Researcher: A loop methionine sits at the heart of this site, touched by two binder helices. The target is a pyridoxamine 5'-phosphate oxidase N-terminal domain-containing protein from the Terrabacteria group.

Target sequence: MAGMANWSEVEAAAPRLAVAVRGRFEAYGLAILATLRRDGSPRVSGIEPLFALGELWLGMMPDSRKAIDLSRDPRCALHNATTDKNVADGDAKITGRALAVTDQESLDAYRAAWAASAEIPVPEPFALFRVDVTELATIGVGDEELVIDFWREGGPPTRTTRK

Starting minibinder: SEPEYVHLGREFLEENGVKNVSEESIKAIMALMYKVSRRFMFNYFGISDEEALELEEAKEKADEVELTEKEKEFVKAMQEFLEKYNEELKR

Predicted starting complex, target first:
């Protein structure tokens, strides 16, 4: 769909930024997910995203509040977990839409990818969403300056620095 | 009607082959899972802050609830899973 890219397309369009973002999300295995309530107000929750098979996957309890939010309005954002006050390891953010996935082949592929990555089976049952990305960003500190890398679908990645 | 986490707990148990579970037993089972992994309850079930407060209180008395043998077997298996789940999060 125009204006969005799955993870493999993000990797093709902004390879260095995609690697950095994935690395920061995978460092702790935890992320914060923002979804929209029925009245449009935000909800935040913990999530364990999985990068696999050219996709960014979100699995959760069916009919959980976040699953209901996404089924109604797929807009979402993700922020990696961090404990670093100085942003030395950097922060990463992903903005996009989480689209429901219900076909058996994809569900089985997710089960296998999760088990290979986490070395435990995926919790059952689950609702599955794949994230199509509109924006990607990192922020970090290097050599006495703040460094922000940014990508929006349809354009090149950019870098901004501040001392 | 029943709290949202009880509804989700019932669905979770039924999908894992544990059916006809009373509301009291569902609350106890959810509290026993919560006792091992708060993170799982927040991430997978998406429990609210209010529900977390209820589960914090319930975990102290959850062992007093009489569970069926099938329910006990499920809890044991689930607590073992949650211990492994917690270990994966430390990576």
């Amino acid at each position: 769909m125009a204006g969005m890219a799955n993870w493999s397309e993000v990797e093709a369009a902004a390879p260095r930024l995609a690697v950095a973002v994935r690395g920061r999300f995978e460092a702790y295995g935890l992320a914060i997910l923002a979804t929209l309530r029925r009245d449009g107000s935000p909800r935040v929750s913990g999530i364990e995203p999985l990068f696999a098979l050219g996709e960014l996957w979100l699995g959760m309890m069916p009919d959980s509040r976040k699953a209901i939010d996404l089924s109604r309005d797929p807009r979402c954002a993700l922020h990696n977990a961090t404990t670093d006050k100085n942003v030395a390891d950097g922060d990463a953010k992903i903005t996009g839409r989480a689209l429901a996935v219900t076909d058996q082949e994809s569900l089985d592929a997710y089960r296998a990818a999760w088990a290979a990555s986490a070395e435990i089976p995926v919790p059952e049952p689950f609702a599955l969403f794949r994230v199509d990305v509109t924006e990607l960003a990192t922020i970090g500190v290097g050599d006495e300056e703040l460094v922000i890398d940014f990508w929006r679908e349809g354009g090149p990645p950019t870098r901004t620095t501040r001392k | 009607s029943e709290p949202e986490y009880v509804h989700l707990g019932r669905e979770f148990l039924e999908e894992n082959g544990v059916k006809n579970v009373s509301e009291e037993s569902i609350k106890a089972i959810m509290a026993l899972m919560y006792k091992v992994s708060r993170r799982f309850m927040f991430n997978y079930f998406g429990i609210s802050d209010e529900e977390a407060l209820e589960l914090e209180e319930a975990k102290e008395k959850a062992d007093e609830v009489e569970l069926t043998e099938k329910e006990k077997e499920f809890v044991k298996a689930m607590q073992e899973f949650l211990e492994k789940y917690n270990e994966e999060l430390k990576r």

Modeller: All structures and outcomes here are computed rather than measured, with each replacement judged by how its predicted interface scores.

Researcher: What does N43E+Y44F do in helix 3? Binder Asn43 touches target Gly46 and hydrogen-bonds to Glu48 and Lys66. Binder Tyr44 lies against target Met60, Met61, Pro123 and Pro125.

Modeller: It scores far below the start, and the binder cannot be placed reliably. Repulsion between the new glutamate and target Glu48 is one possible cause.

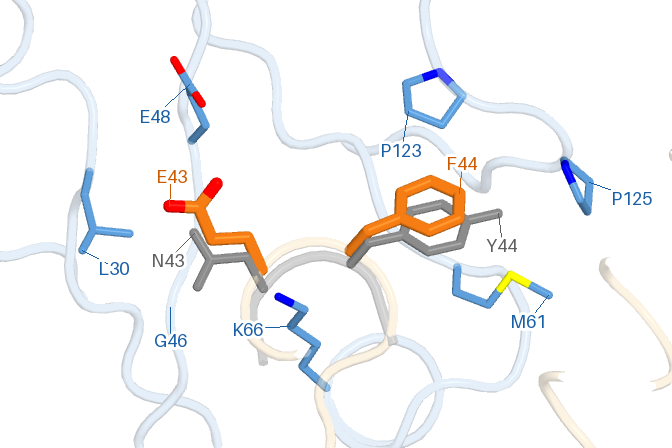
N43E+Y44F near target Glu48, Met61 and Pro123, with old side chains gray, new ones orange and target residues blue. Dashes in these pictures mark polar contacts in a single prediction; the discussion ignores those that don't recur across predictions.

Researcher: And F40Y, where the helix 3 phenylalanine rests on target Pro123?

Modeller: That is a much poorer predicted binder than the start. Tyrosine still meets Pro123, but binder Phe81 loses target Pro121. The hydroxyl may fit badly in this nonpolar patch.

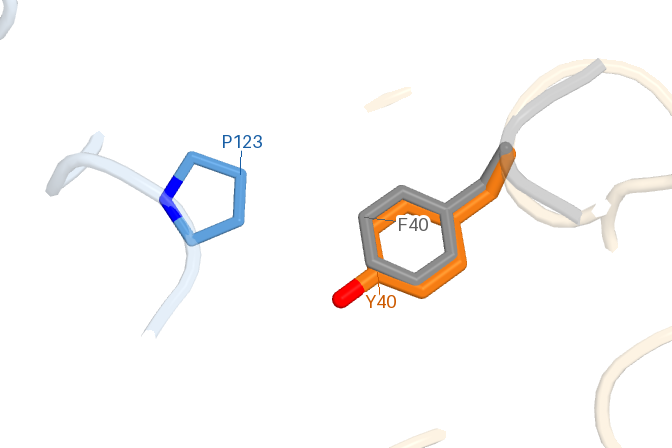
F40Y beside target Pro123.

Researcher: N43D+Y44W revisits the asparagine by target Glu48 and the tyrosine by Met61.

Modeller: It scores below the start. Aspartate gives up the Glu48 hydrogen bond, while tryptophan reaches target Gly59, Val122 and Phe126 but leaves Pro125. Either the charge or the bulk could be responsible.

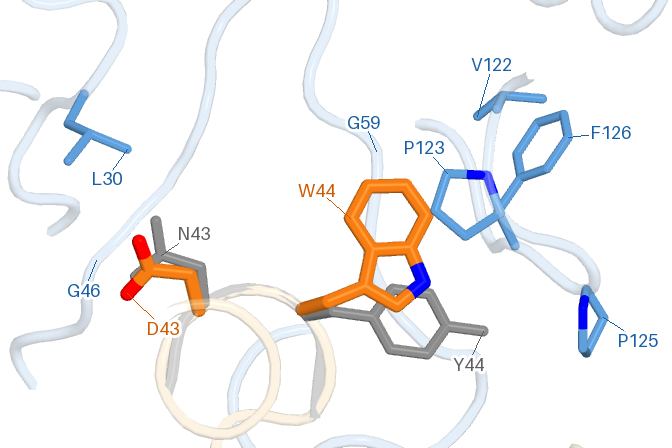
N43D+Y44W with target Gly46, Gly59, Val122 and Phe126.

Researcher: What about L8Y in helix 1? The leucine nestles against target Met61, Asp63 and Ser64.

Modeller: By the score, it is far inferior to the start. Tyrosine trades that packing for a hydrogen bond to target Arg65, suggesting the ring is too large for leucine's place.

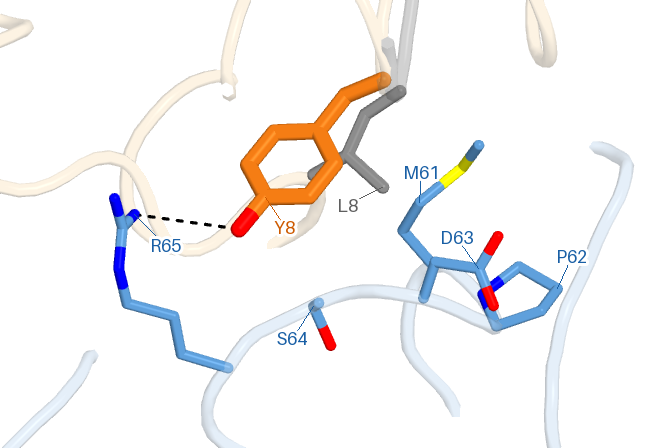
L8Y among target Met61, Asp63, Ser64 and Arg65.

Researcher: F40W+E51R changes the ring on target Pro123 and the helix 4 glutamate that forms a salt bridge with target Arg65.

Modeller: This variant falls far below the start, with no dependable binding arrangement. Arginine could repel Arg65 and tryptophan could crowd Pro123, but their effects cannot be separated.

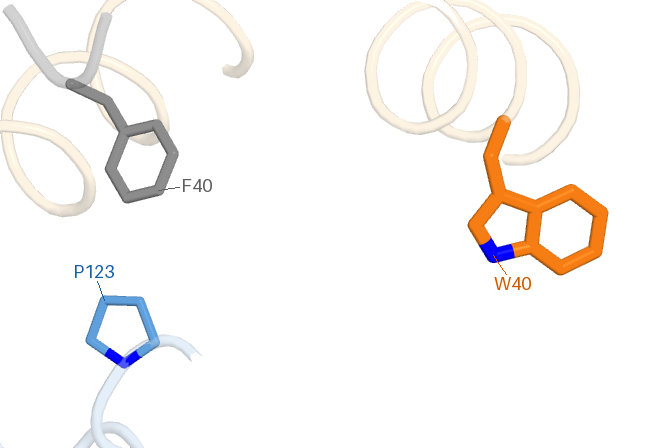
F40W by target Pro123, with the variant laid onto the earlier design's pose.

Researcher: How does G46E+E88W fare? The binder's loop Gly46 grazes target Arg65 and Lys66. Its Glu88, in helix 5, touches target Ala118 and Ile120, close to the like-charged Glu119.

Modeller: It is a poorer predicted binder than the start. The new glutamate forms salt bridges with Arg65 and Lys66, and tryptophan meets target Glu48, Trp114 and Ala118. However, target Met61 loses its contact with binder Phe12 and its backbone hydrogen bond with binder Tyr44, which may outweigh those gains.

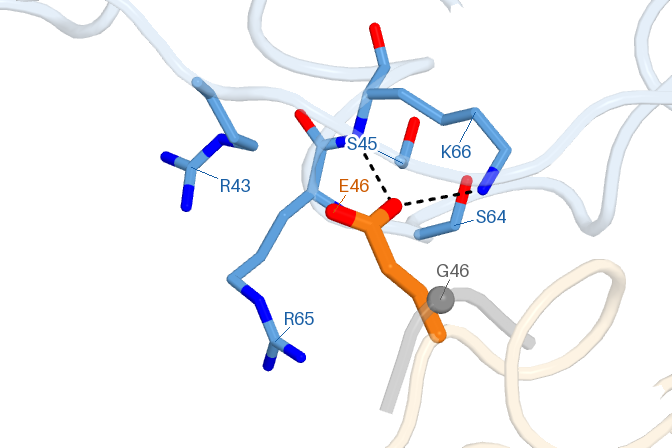
G46E near target Ser64, Arg65 and Lys66.

Researcher: Consider Y44F+E88H. Binder Tyr44 hydrogen-bonds to the backbone of target Pro125, and binder Glu88 sits near target Glu119.

Modeller: The pair scores above the start and becomes the running best. Phenylalanine loses Pro125 but keeps the Met61 backbone bond and lies against target Met60, Met61, Pro123 and Phe126. Histidine touches target Ala118. A less polar ring, relief of charge repulsion, or both may help. This also casts suspicion on N43E in the earlier pairing.

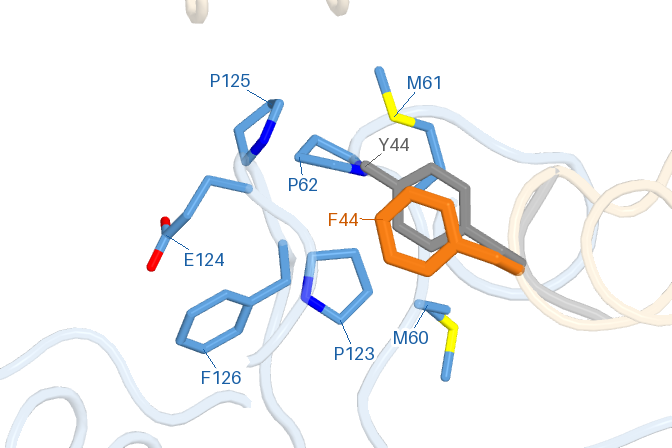
Y44F among target Met60, Met61, Pro123 and Phe126.

Researcher: On that background, what does E15Y+G46D do? Binder Glu15, in helix 1, touches target Pro125, while the loop glycine only brushes Arg65 and Lys66.

Modeller: It is superior by the score, so both replacements carry forward. Tyrosine covers target Glu124 and Pro125. Aspartate hydrogen-bonds through its backbone to Arg65, and also to the backbone of Lys66. Ring packing on proline and an acid beside a basic patch are both plausible contributors.

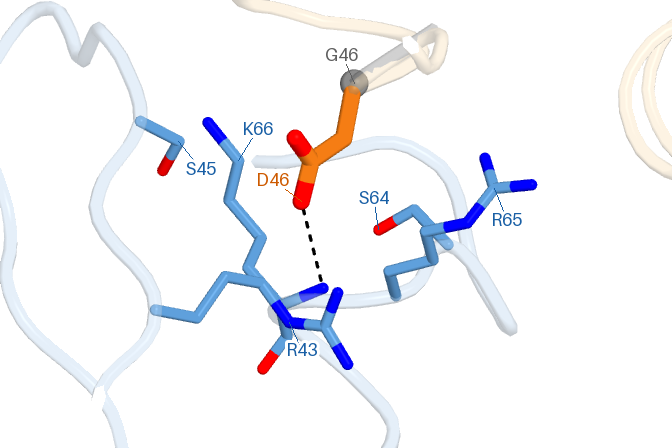
G46D beside target Ser64, Arg65 and Lys66.

Researcher: D46I then puts isoleucine in place of that aspartate by target Arg65 and Lys66.

Modeller: It scores far below the running best. Isoleucine touches target Ser45, Arg65 and Lys66 without the hydrogen bonds, and binder Glu51 loses its salt bridge. A branched, nonpolar side chain seems ill suited to this polar spot.

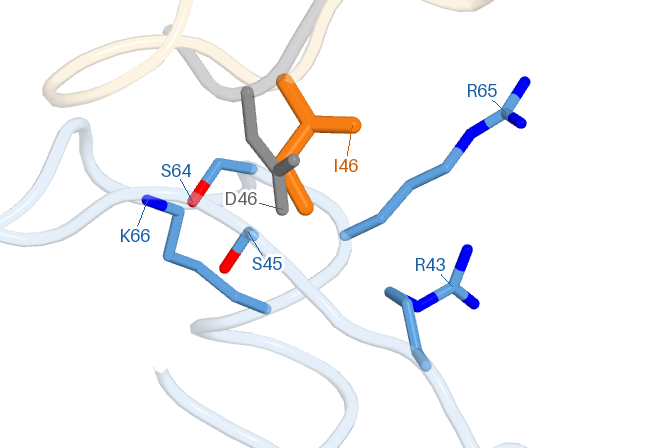
D46I with target Ser45, Arg65 and Lys66.

Researcher: And F44M+E51D? These are the binder's ring against target Met60, Met61 and Pro123, and its acid paired with Arg65.

Modeller: The result is a much poorer predicted binder. Methionine keeps the ring's partners, but aspartate has no stable contact, and binder Leu8 leaves Met61. The shorter acid probably cannot reach Arg65, though methionine may also cost something.

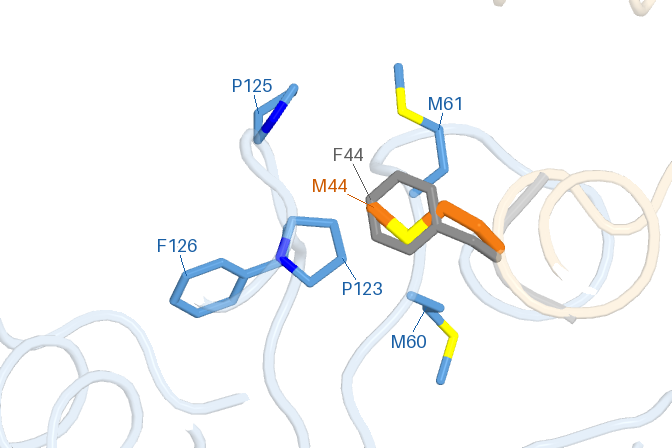
F44M among target Met60, Met61 and Pro123.

Researcher: F44V+D46E alters the same ring, along with the aspartate bonded to target Arg65 and Lys66.

Modeller: It is far inferior to the running best by the score. Valine only skims target Met61 and Ser64. Glutamate gains a salt bridge to Lys66, while binder Glu51 loses its own to Arg65. Valine likely leaves the ring's space underfilled, but it is not tested alone.

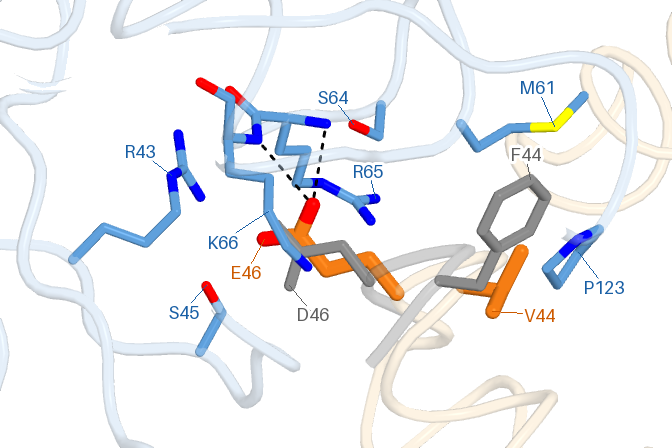
F44V+D46E near target Met61, Ser64, Arg65 and Lys66.

Researcher: What happens with H88A, trimming the histidine that rests on target Ala118?

Modeller: It scores about level with the running best, so histidine stays. Alanine scarcely reaches target Ala118 and Ile120, and binder Asn43 regains its bond to Glu48. The histidine's packing appears to matter little.

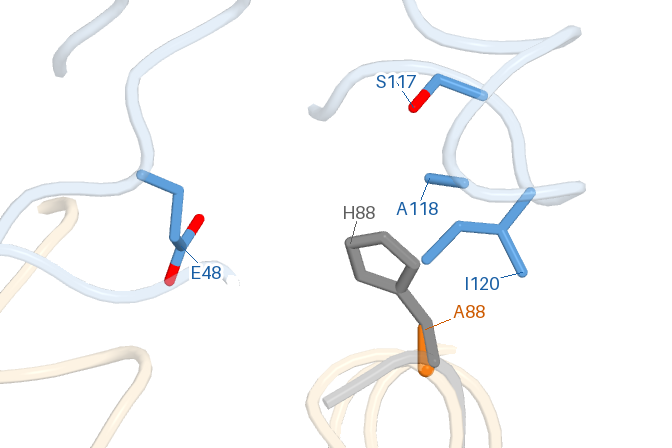
H88A by target Ala118 and Ile120.

Researcher: How about F12L+Y85N? Binder Phe12, in helix 1, contacts target Met61, Glu124 and Pro125. Binder Tyr85, in helix 5, hydrogen-bonds to target Glu48 and leans on Ile120.

Modeller: That variant scores below the running best. Leucine hardly reaches the ring's partners, and asparagine keeps Ile120 but loses Glu48. Binder Phe81 and Lys84 also part from Ile120. Both smaller side chains may leave gaps.

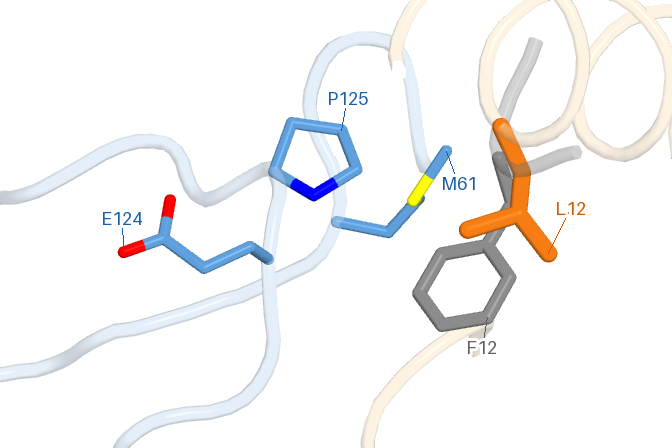
F12L with target Met61, Glu124 and Pro125.

Researcher: R91S changes the binder's C-terminal arginine, which has no consistent target contact.

Modeller: The score is essentially unchanged, and arginine is kept. Serine just brushes target Ala27 and Tyr28, as might be expected of a peripheral position.

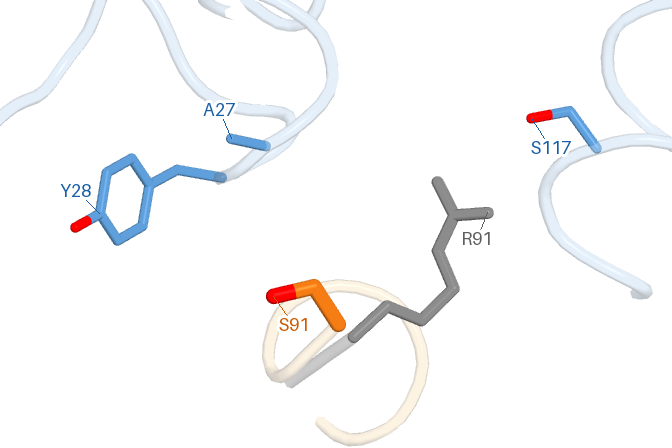
R91S near target Ala27 and Tyr28.

Researcher: And E4H, where the helix 1 glutamate lies against target Arg65?

Modeller: It gives a better predicted binder and becomes the running best. Histidine keeps the Arg65 contact and hydrogen-bonds to the backbone of target Asp63. Binder His7 also bonds to Asp63, and binder His88 gains target Glu48 and Ile120, although binder Asp46 loses its Arg65 bond. The added bonding around Asp63 may explain the gain.

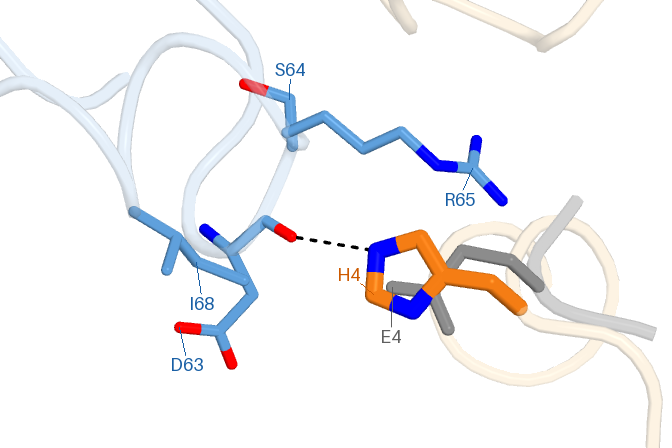
E4H beside target Asp63 and Arg65.

Researcher: What does L89P do at the end of helix 5, where leucine touches target Leu30?

Modeller: It scores about the same, and leucine remains. Proline meets target Tyr28 and Gly29, while binder His88 loses Glu48 and Ile120. A helix-breaking residue is probably tolerated so near the terminus.

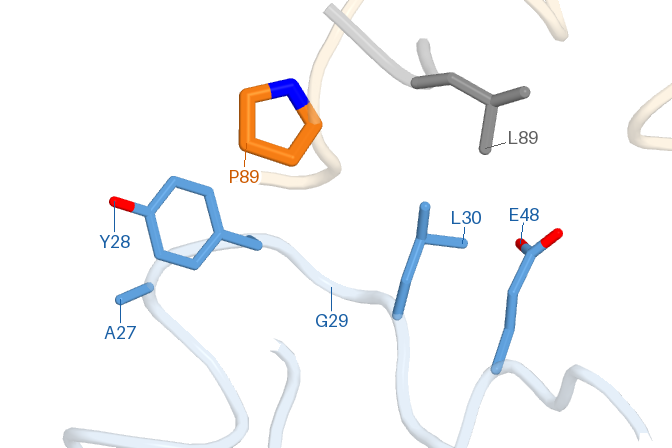
L89P near target Tyr28, Gly29 and Leu30.

Researcher: Which design is best overall?

Modeller: The one carrying E4H+E15Y+Y44F+G46D+E88H, which scores far above the start and has a confidently predicted interface.

Its sequence: SEPHYVHLGREFLEYNGVKNVSEESIKAIMALMYKVSRRFMFNFFDISDEEALELEEAKEKADEVELTEKEKEFVKAMQEFLEKYNEHLKR

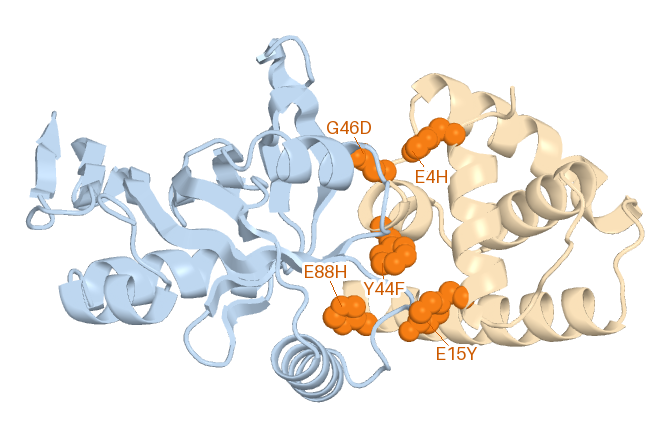
The whole final complex, with the target pale blue, the binder pale orange and side chains that differ from the start as orange spheres.

Researcher: So what does this target want from a binder?

Modeller: The predictions favor closely fitted nonpolar packing around target Met61, Pro123 and Pro125, supplied by binder Leu8, Phe12, Phe40 and Phe44, with Tyr15 alongside. Binder Phe81 and Tyr85 cover target Ile120. Along target Asp63 to Lys66, they favor polar partners: histidine at binder position 4, aspartate at 46, and a glutamate at 51 long enough to reach Arg65. Binder positions 88, 89 and 91 look more forgiving.

They most clearly disfavor tyrosine at binder position 8 or 40 and isoleucine at 46. From paired replacements only, they also argue against an acid at 43, tryptophan or a nonaromatic residue at 44, glutamate at 46, a shorter or positive side chain at 51, and shrinking the rings at 12 and 85.